Researcher: Which surface of the target does the binder cover?

Modeller: A patch of strands and neighbouring loops, mixing hydrophobic and basic side chains, on small ribosomal subunit protein bS6 from Lentisphaerota. The structures and binding outcomes are a model's plausible guesses, not measurements.

Researcher: The target sequence is: MKKYEAVFILDMRKVEDEGKAFSEEFAQMIQSWGGSVVESNAMGRKQFAREIRKRKAGIYWNYIFELDPAKCKEIREKFRLDERVIRLLIINFERPEQVRSTLAVTTEIGE

The starting antibody Fv is: VH: QITLKESGPTLVKPTQTLTLTCTVSGFSLTSYDVHWIRQPPGKALEWLGVIESNGGKEYNAAFMSRLTITKDNSKNQVVLTMNNMDPVDTATYYCARAIIDIWVFDYWGQGTLVTVSS VL: DIQMTQSPSSLSASVGDRVTITCKASQDIVFFLAWYQQKPGKAPKLLIYDVMNRHTGVPDRFSGSGYGTDFTFTISSLQPEDIATYFCQQEYGEEVTFGQGTKLEIK

Structure prediction before any mutation:
Amino acid sequence: MKKYEAVFILDMRKVEDEGKAFSEEFAQMIQSWGGSVVESNAMGRKQFAREIRKRKAGIYWNYIFELDPAKCKEIREKFRLDERVIRLLIINFERPEQVRSTLAVTTEIGE
Amino acid sequence: QITLKESGPTLVKPTQTLTLTCTVSGFSLTSYDVHWIRQPPGKALEWLGVIESNGGKEYNAAFMSRLTITKDNSKNQVVLTMNNMDPVDTATYYCARAIIDIWVFDYWGQGTLVTVSS
Amino acid sequence: DIQMTQSPSSLSASVGDRVTITCKASQDIVFFLAWYQQKPGKAPKLLIYDVMNRHTGVPDRFSGSGYGTDFTFTISSLQPEDIATYFCQQEYGEEVTFGQGTKLEIK
């Protein structure tokens, strides 16, 4: 088991309840693969600078989860053709390099 | 096999209009966006603009007053037109294909050096 | 517009070394970031997009990381054929912008 962080950008026309249903589905999938979602964070709607798939905005979600590395590699393929997902990033949660989001940097310096 | 190839004049005089043609093969212009990007000798790449699969267009604000990008889907051609050329516009000009839905360029033409001088 | 600042501007390393290049965005670009390799006289070649996704055929010694404004590109074990200029690109803004590049040489 390793700990991961994901950011999903969702198509607002393809998800219900600002992505809460999608988040439940993601958590169930991770659990069915032997993992667990530690945190689910709604980041809200954010405007795109340009239209993507004729949308002016997307719904952002952040997940912190534990999963077998072999199964983590399958996540991107699982969502590759999913029309609800515009963009997806998955990173190691505790990487030695400075790969953490702005949130990780902020918590480090105690602001 | 996916290819893009730029063609047009390699020498242009100041104030003249540059016209470059990008001929594509191995993909449809109705499915992929094509961008124009240039690189002055020894300098960073500069994005010029895009013609999208649906015919939409976006231009770099610094060039939009003198830049036009068009395409002919049936001829597999994308055309860059840039008016009022100046010696500072000397660069290698590339056309490039973007990955679907993102403006990241997975295939590039070989580029053509355009020199602007008297 | 969104400026991309790379560092270092050049570096020398030995075959087998771990090489790290950084790219900083002038504003939050989330993860809308790619890395390219360019050899003299050649068109750029896409290596990585969305921070860490290797393009088809790119060796696994090339990797990326980061989020927001600070991004890192790594070659885990430098090979002779990796002599090139490397640069980042953002596509979060209305216009695409590129870093000025990092020239990598072998000692």

Modeller: Numbering runs sequentially along each chain. Antibody residues are marked heavy or light, and the rest belong to the target. Each round is compared with the template, the best design so far.

Researcher: We begin with heavy D to N at position 101 and light D to R at position 50. The aspartates form salt bridges with R53 and R87, respectively. Is this bad news for binding?

Modeller: Yes, very bad news in the prediction. No reliable pose emerges. Losing both acids and putting a positive charge near R87 probably hurts, though the effects cannot be separated.

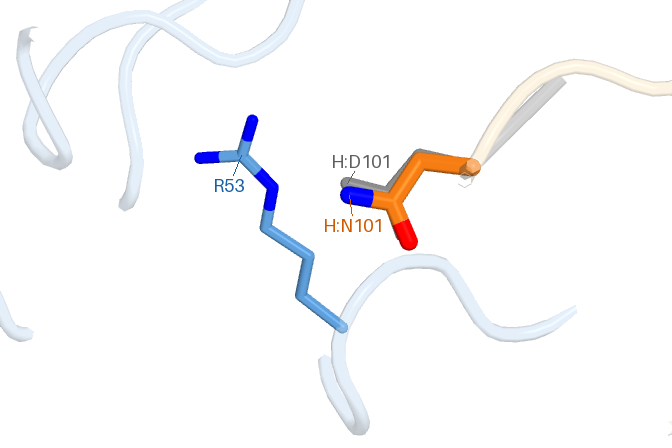
Heavy D to N at position 101 beside R53, overlaid on the earlier pose, with the old side chain gray, the new orange and the target blue. In every panel, a dashed line is a polar contact in that particular model; the description keeps to bonds found in a majority of the models.

Researcher: Heavy I102 rests against R87, and light G93 grazes A49. Does heavy I to Y at position 102, with light G to L at position 93, weaken or strengthen the association?

Modeller: It greatly weakens the predicted association. The antibody cannot be placed confidently, so contacts cannot tell us which substitution is responsible.

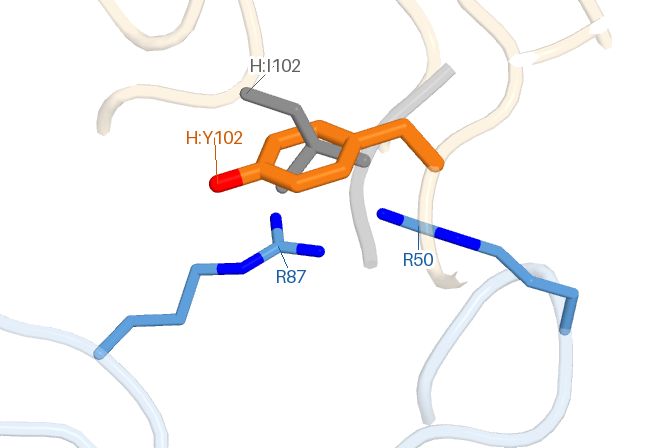
Heavy I to Y at position 102, with R50 and R87.

Researcher: Heavy E58 has no steady target contact. Will the target be bound less tightly after heavy E to Y at position 58?

Modeller: No, about equally tightly, as modelled. The tyrosine lies against R50 without evident benefit, so the template stays.

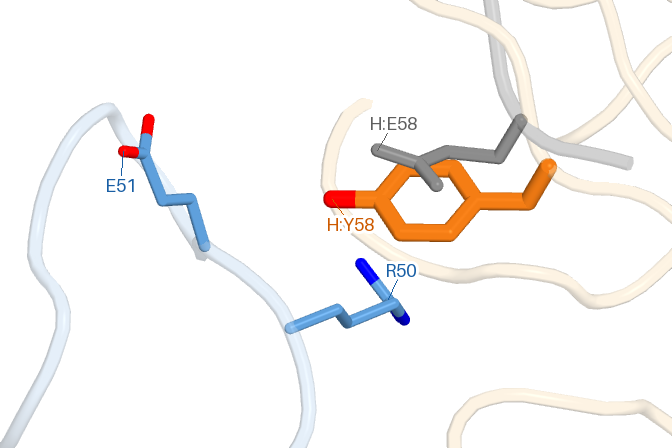
Heavy E to Y at position 58, with R50 and E51.

Researcher: Would heavy I to F at position 102, where isoleucine meets R87, improve our hit?

Modeller: Yes, a large predicted improvement, and this becomes the template. Phenylalanine keeps that contact, and heavy D101 gains a backbone hydrogen bond to R87. The larger side chain probably fits the arginine better.

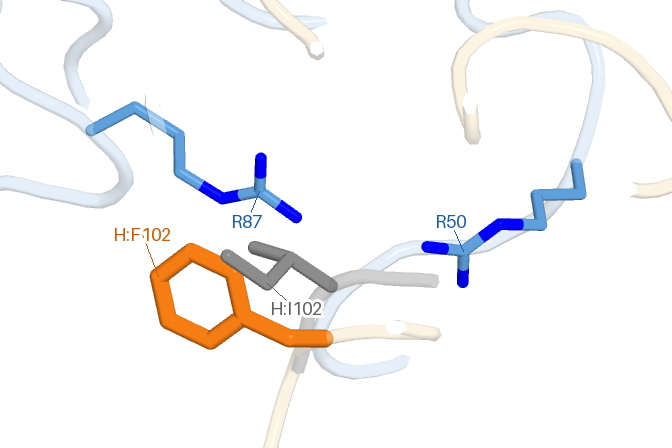
Heavy I to F at position 102, with R50 and R87.

Researcher: Light N53 touches and hydrogen-bonds to R76. Does light N to I at position 53 give the target a stronger partner?

Modeller: No, an equivalent one by prediction. Isoleucine keeps the contact without the hydrogen bond, suggesting that bond matters little. The template stands.

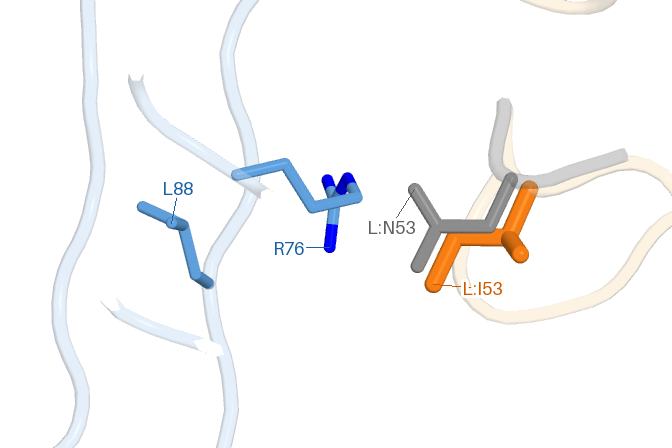
Light N to I at position 53, with R76 and L88.

Researcher: Heavy N54 brushes K54, and light M52 sits against L89. Is heavy N to D at position 54, with light M to V at position 52, deleterious?

Modeller: No, it is predicted to be advantageous, and both enter the template. Aspartate forms a salt bridge with K54, while valine still meets L89. The charge pair may explain the gain, but neither substitution is isolated.

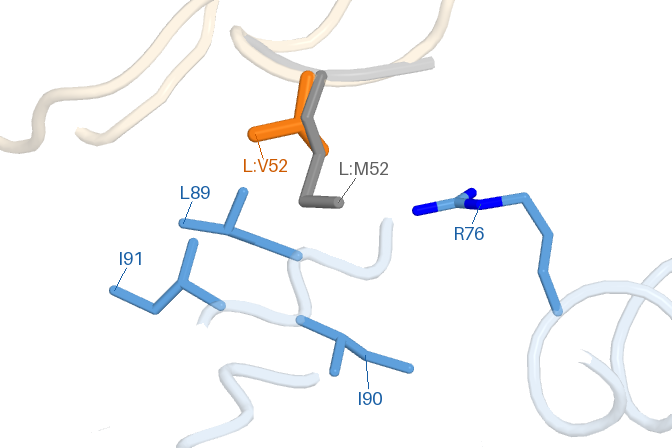
Light M to V at position 52, with R76, L89, I90 and I91.

Researcher: Heavy E52 skims K54, while light F32 nestles against I9, I52 and R87. Is heavy E to T at position 52, with light F to D at position 32, bad news?

Modeller: Yes, computed binding is far worse. Threonine has no steady contact, and although aspartate pairs with R87, the pose shifts and light N53 leaves R76. A salt bridge probably cannot replace the ring's hydrophobic packing.

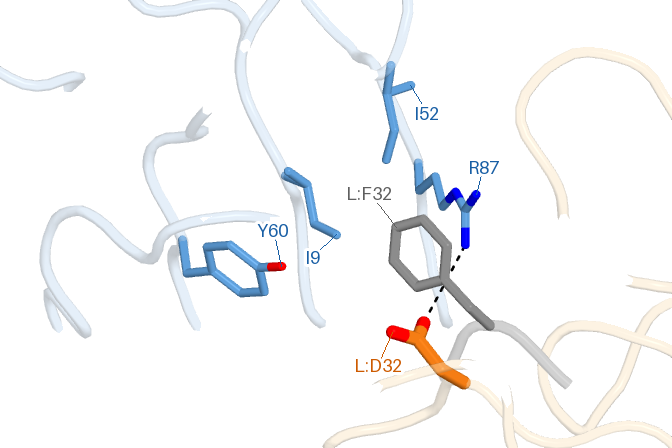
Light F to D at position 32, with I9, I52, Y60 and R87.

Researcher: Heavy F102 contacts R87, and light V30 contacts Y60. Does heavy F to Y at position 102, with light V to E at position 30, weaken or strengthen the association?

Modeller: It strengthens it in the model, and both carry forward. Both contacts persist, and glutamate adds a hydrogen bond to Y60. That may help, though the tyrosine could also contribute.

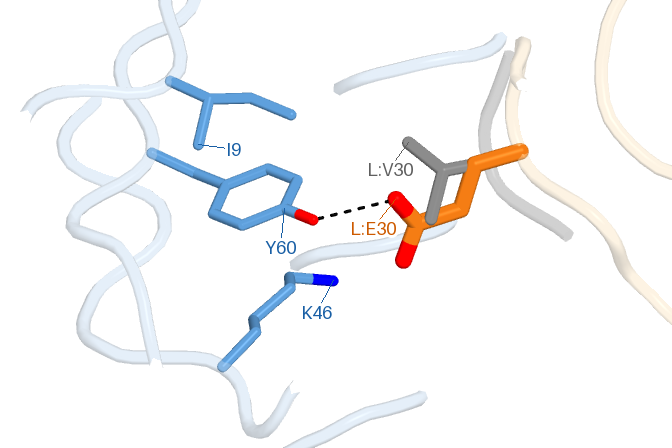
Light V to E at position 30, with I9, K46 and Y60.

Researcher: Will the target be bound less tightly after light F to V at position 32, replacing the ring against I9, I52 and R87?

Modeller: Yes, far less tightly, by prediction. Valine scarcely reaches R87, and heavy E52 loses a salt bridge with K54. Being hydrophobic seems insufficient here without the bulk.

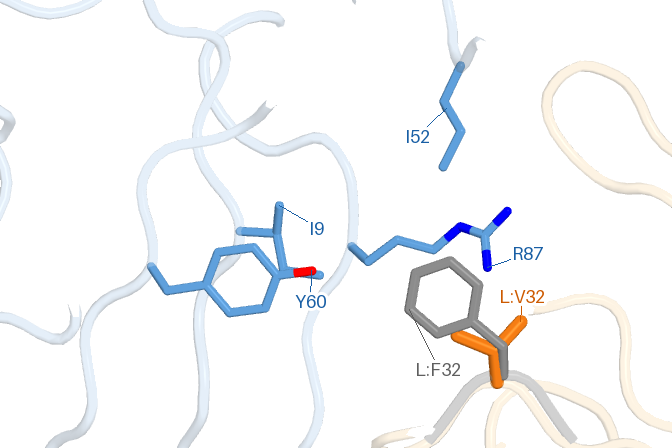
Light F to V at position 32, with I9, I52, Y60 and R87.

Researcher: Light G93 grazes A49 and R50. Would light G to E at position 93 improve on the template?

Modeller: No, it is a lateral change in the model and is not kept. Glutamate stays at the fringe of both residues, and light Y92 gains contact with A49 to little effect.

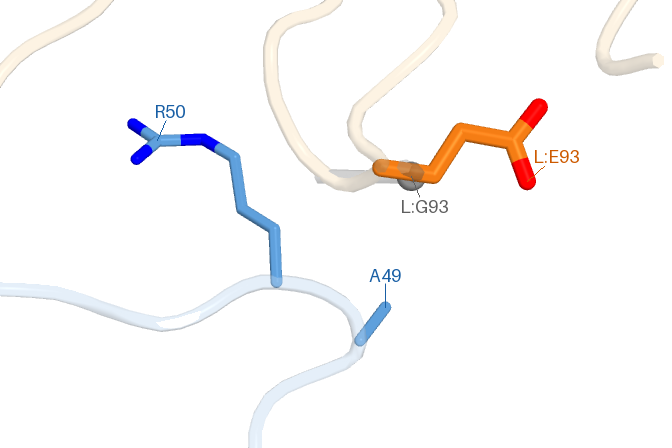
Light G to E at position 93, with A49 and R50.

Researcher: Heavy W103 lies against R50. Does heavy W to F at position 103 make a stronger partner?

Modeller: No, a predicted equivalent, so tryptophan stays. Phenylalanine still meets R50, so a smaller ring apparently suffices. Light Y92 gains contact with A49 and light G93 a backbone hydrogen bond to R50, while light F32 loses contact with R87.

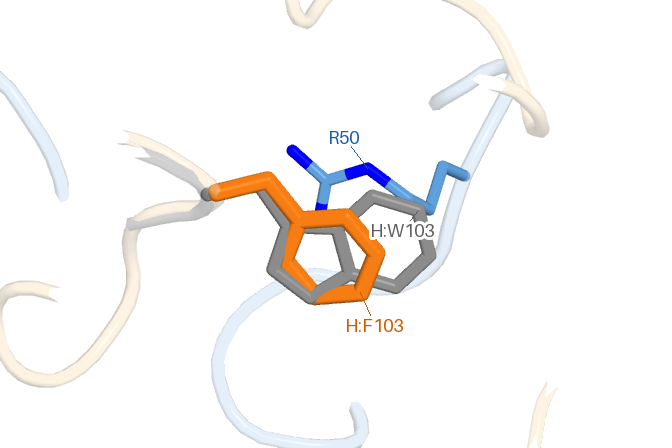
Heavy W to F at position 103, with R50.

Researcher: Light F31 contacts V7, I9, R87, L88 and L89, and light N53 touches R76. Is light F to Y at position 31, with light N to P at position 53, deleterious?

Modeller: Yes, severely so in the prediction. The contacts don't explain it, since they persist and tyrosine adds a hydrogen bond to the V7 backbone. Burying a hydroxyl may be costly, or proline may strain its loop.

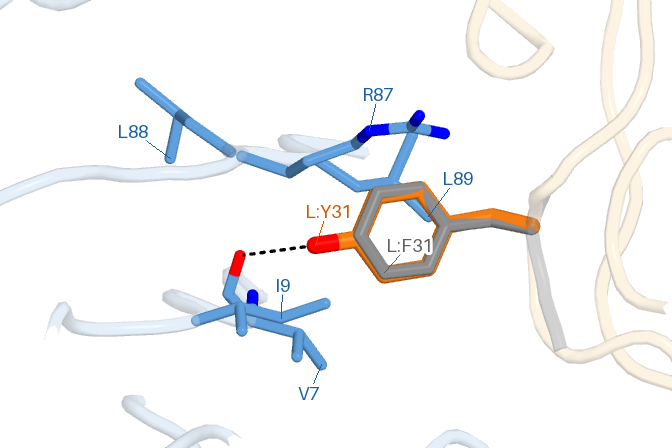
Light F to Y at position 31, with V7, I9, R87, L88 and L89.

Researcher: Light N53 meets R76, and light E94 brushes A49 and R50. Is light N to Q at position 53, with light E to D at position 94, bad news?

Modeller: No, neither good nor bad for predicted binding, and the template stays. Glutamine hydrogen-bonds to R76, aspartate remains peripheral, and light E91 loses a backbone hydrogen bond to R50. These small changes may cancel.

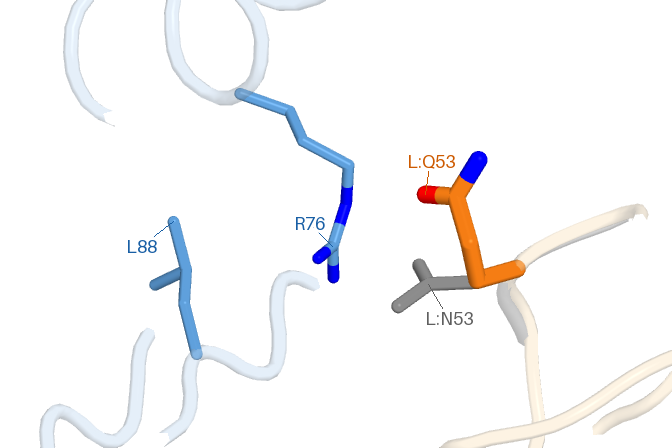
Light N to Q at position 53, with R76 and L88.

Researcher: Heavy Y102 rests on R87, and heavy W103 on R50. Does heavy Y to D at position 102, with heavy W to Y at position 103, weaken or strengthen the association?

Modeller: It weakens the modelled association. Aspartate forms a salt bridge with R87, and tyrosine keeps the R50 contact. Packing against R87 may be worth more than another charge pair.

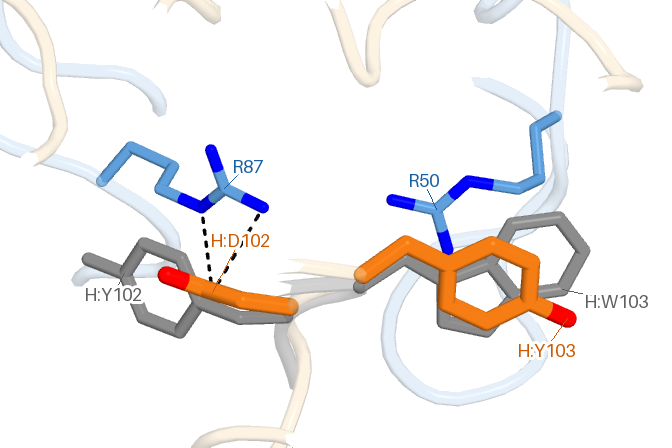
Heavy Y to D at position 102 and W to Y at position 103, with R50 and R87.

Researcher: Heavy D101 pairs with R53 and makes a backbone hydrogen bond to R87, which heavy Y102 touches. Will binding be less tight after heavy D to E at position 101 and heavy Y to D at position 102?

Modeller: Yes, it is expected to be far less tight. The new acids pair with R53 and R87, but the backbone bond, the ring's packing and the heavy E52 bridge to K54 disappear. Fit probably matters beyond charge.

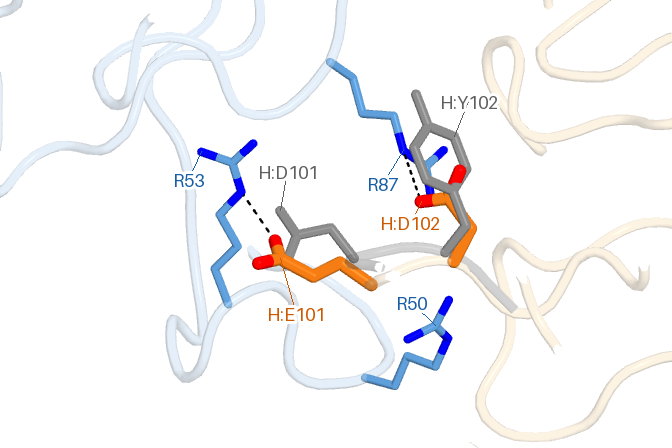
Heavy D to E at position 101 and Y to D at position 102, with R50, R53 and R87.

Researcher: Light F31 and F32 together cover V7, I9, I52, R87, L88 and L89. Would light F to V at position 31, with light F to L at position 32, improve our hit?

Modeller: No, a large predicted setback. No dependable pose remains, presumably because the smaller side chains cannot fill that patch.

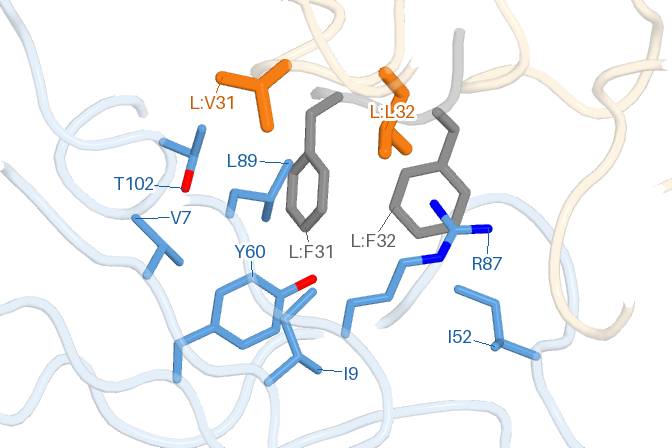
Light F to V at position 31 and F to L at position 32, with target residues including V7, I9, I52, R87 and L89.

Researcher: Heavy Y102 meets R87, and light N53 meets R76. Does heavy Y to R at position 102, with light N to Q at position 53, make a stronger partner?

Modeller: No, an equivalent one as computed, so neither is kept. Arginine lies against R87 despite the like charges there and at R76, while glutamine hydrogen-bonds to R76. Packing by the long side chain may offset the repulsion.

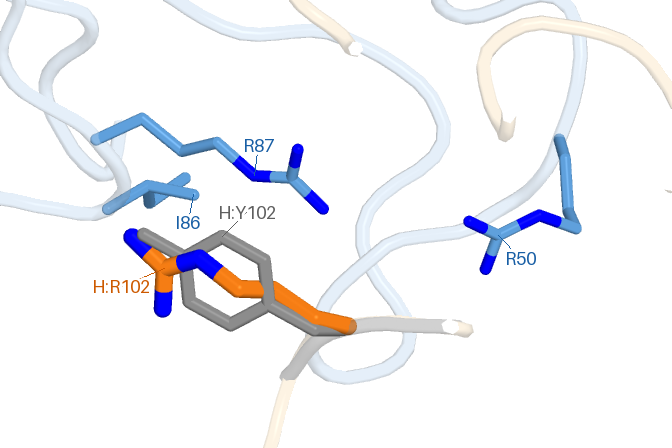
Heavy Y to R at position 102, with R50, I86 and R87.

Researcher: Which design ranks best overall?

Modeller: The current template: VH: QITLKESGPTLVKPTQTLTLTCTVSGFSLTSYDVHWIRQPPGKALEWLGVIESDGGKEYNAAFMSRLTITKDNSKNQVVLTMNNMDPVDTATYYCARAIIDYWVFDYWGQGTLVTVSS VL: DIQMTQSPSSLSASVGDRVTITCKASQDIEFFLAWYQQKPGKAPKLLIYDVVNRHTGVPDRFSGSGYGTDFTFTISSLQPEDIATYFCQQEYGEEVTFGQGTKLEIK

It carries heavy N to D at position 54 and I to Y at position 102, plus light V to E at position 30 and M to V at position 52. Its predicted binding is far better than the start's, with a confidently modelled interface.

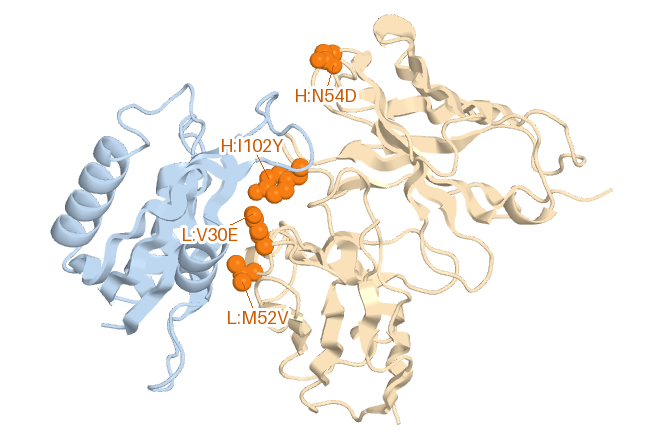
The final complex, with the target pale blue, the binder pale orange and side chains differing from the start as orange spheres.

Researcher: What does this target want from a binder?

Modeller: The predictions favor phenylalanines at light 31 and 32 on the hydrophobic patch, a large side chain such as an aromatic at heavy 102 against R87, and a ring at heavy 103 against R50. Acids surround them: heavy E52 and D54 at K54, heavy D101 at R53, light D50 and E91 at R87, and light E30 at Y60.

They disfavor shrinking the light chain's two rings or trading packing for another salt bridge. Light 53 accepts isoleucine or glutamine, but proline there, tyrosine at light 31, leucine at light 93 and replacements of heavy D101 or light D50 all warrant caution, though each appears only alongside a second substitution.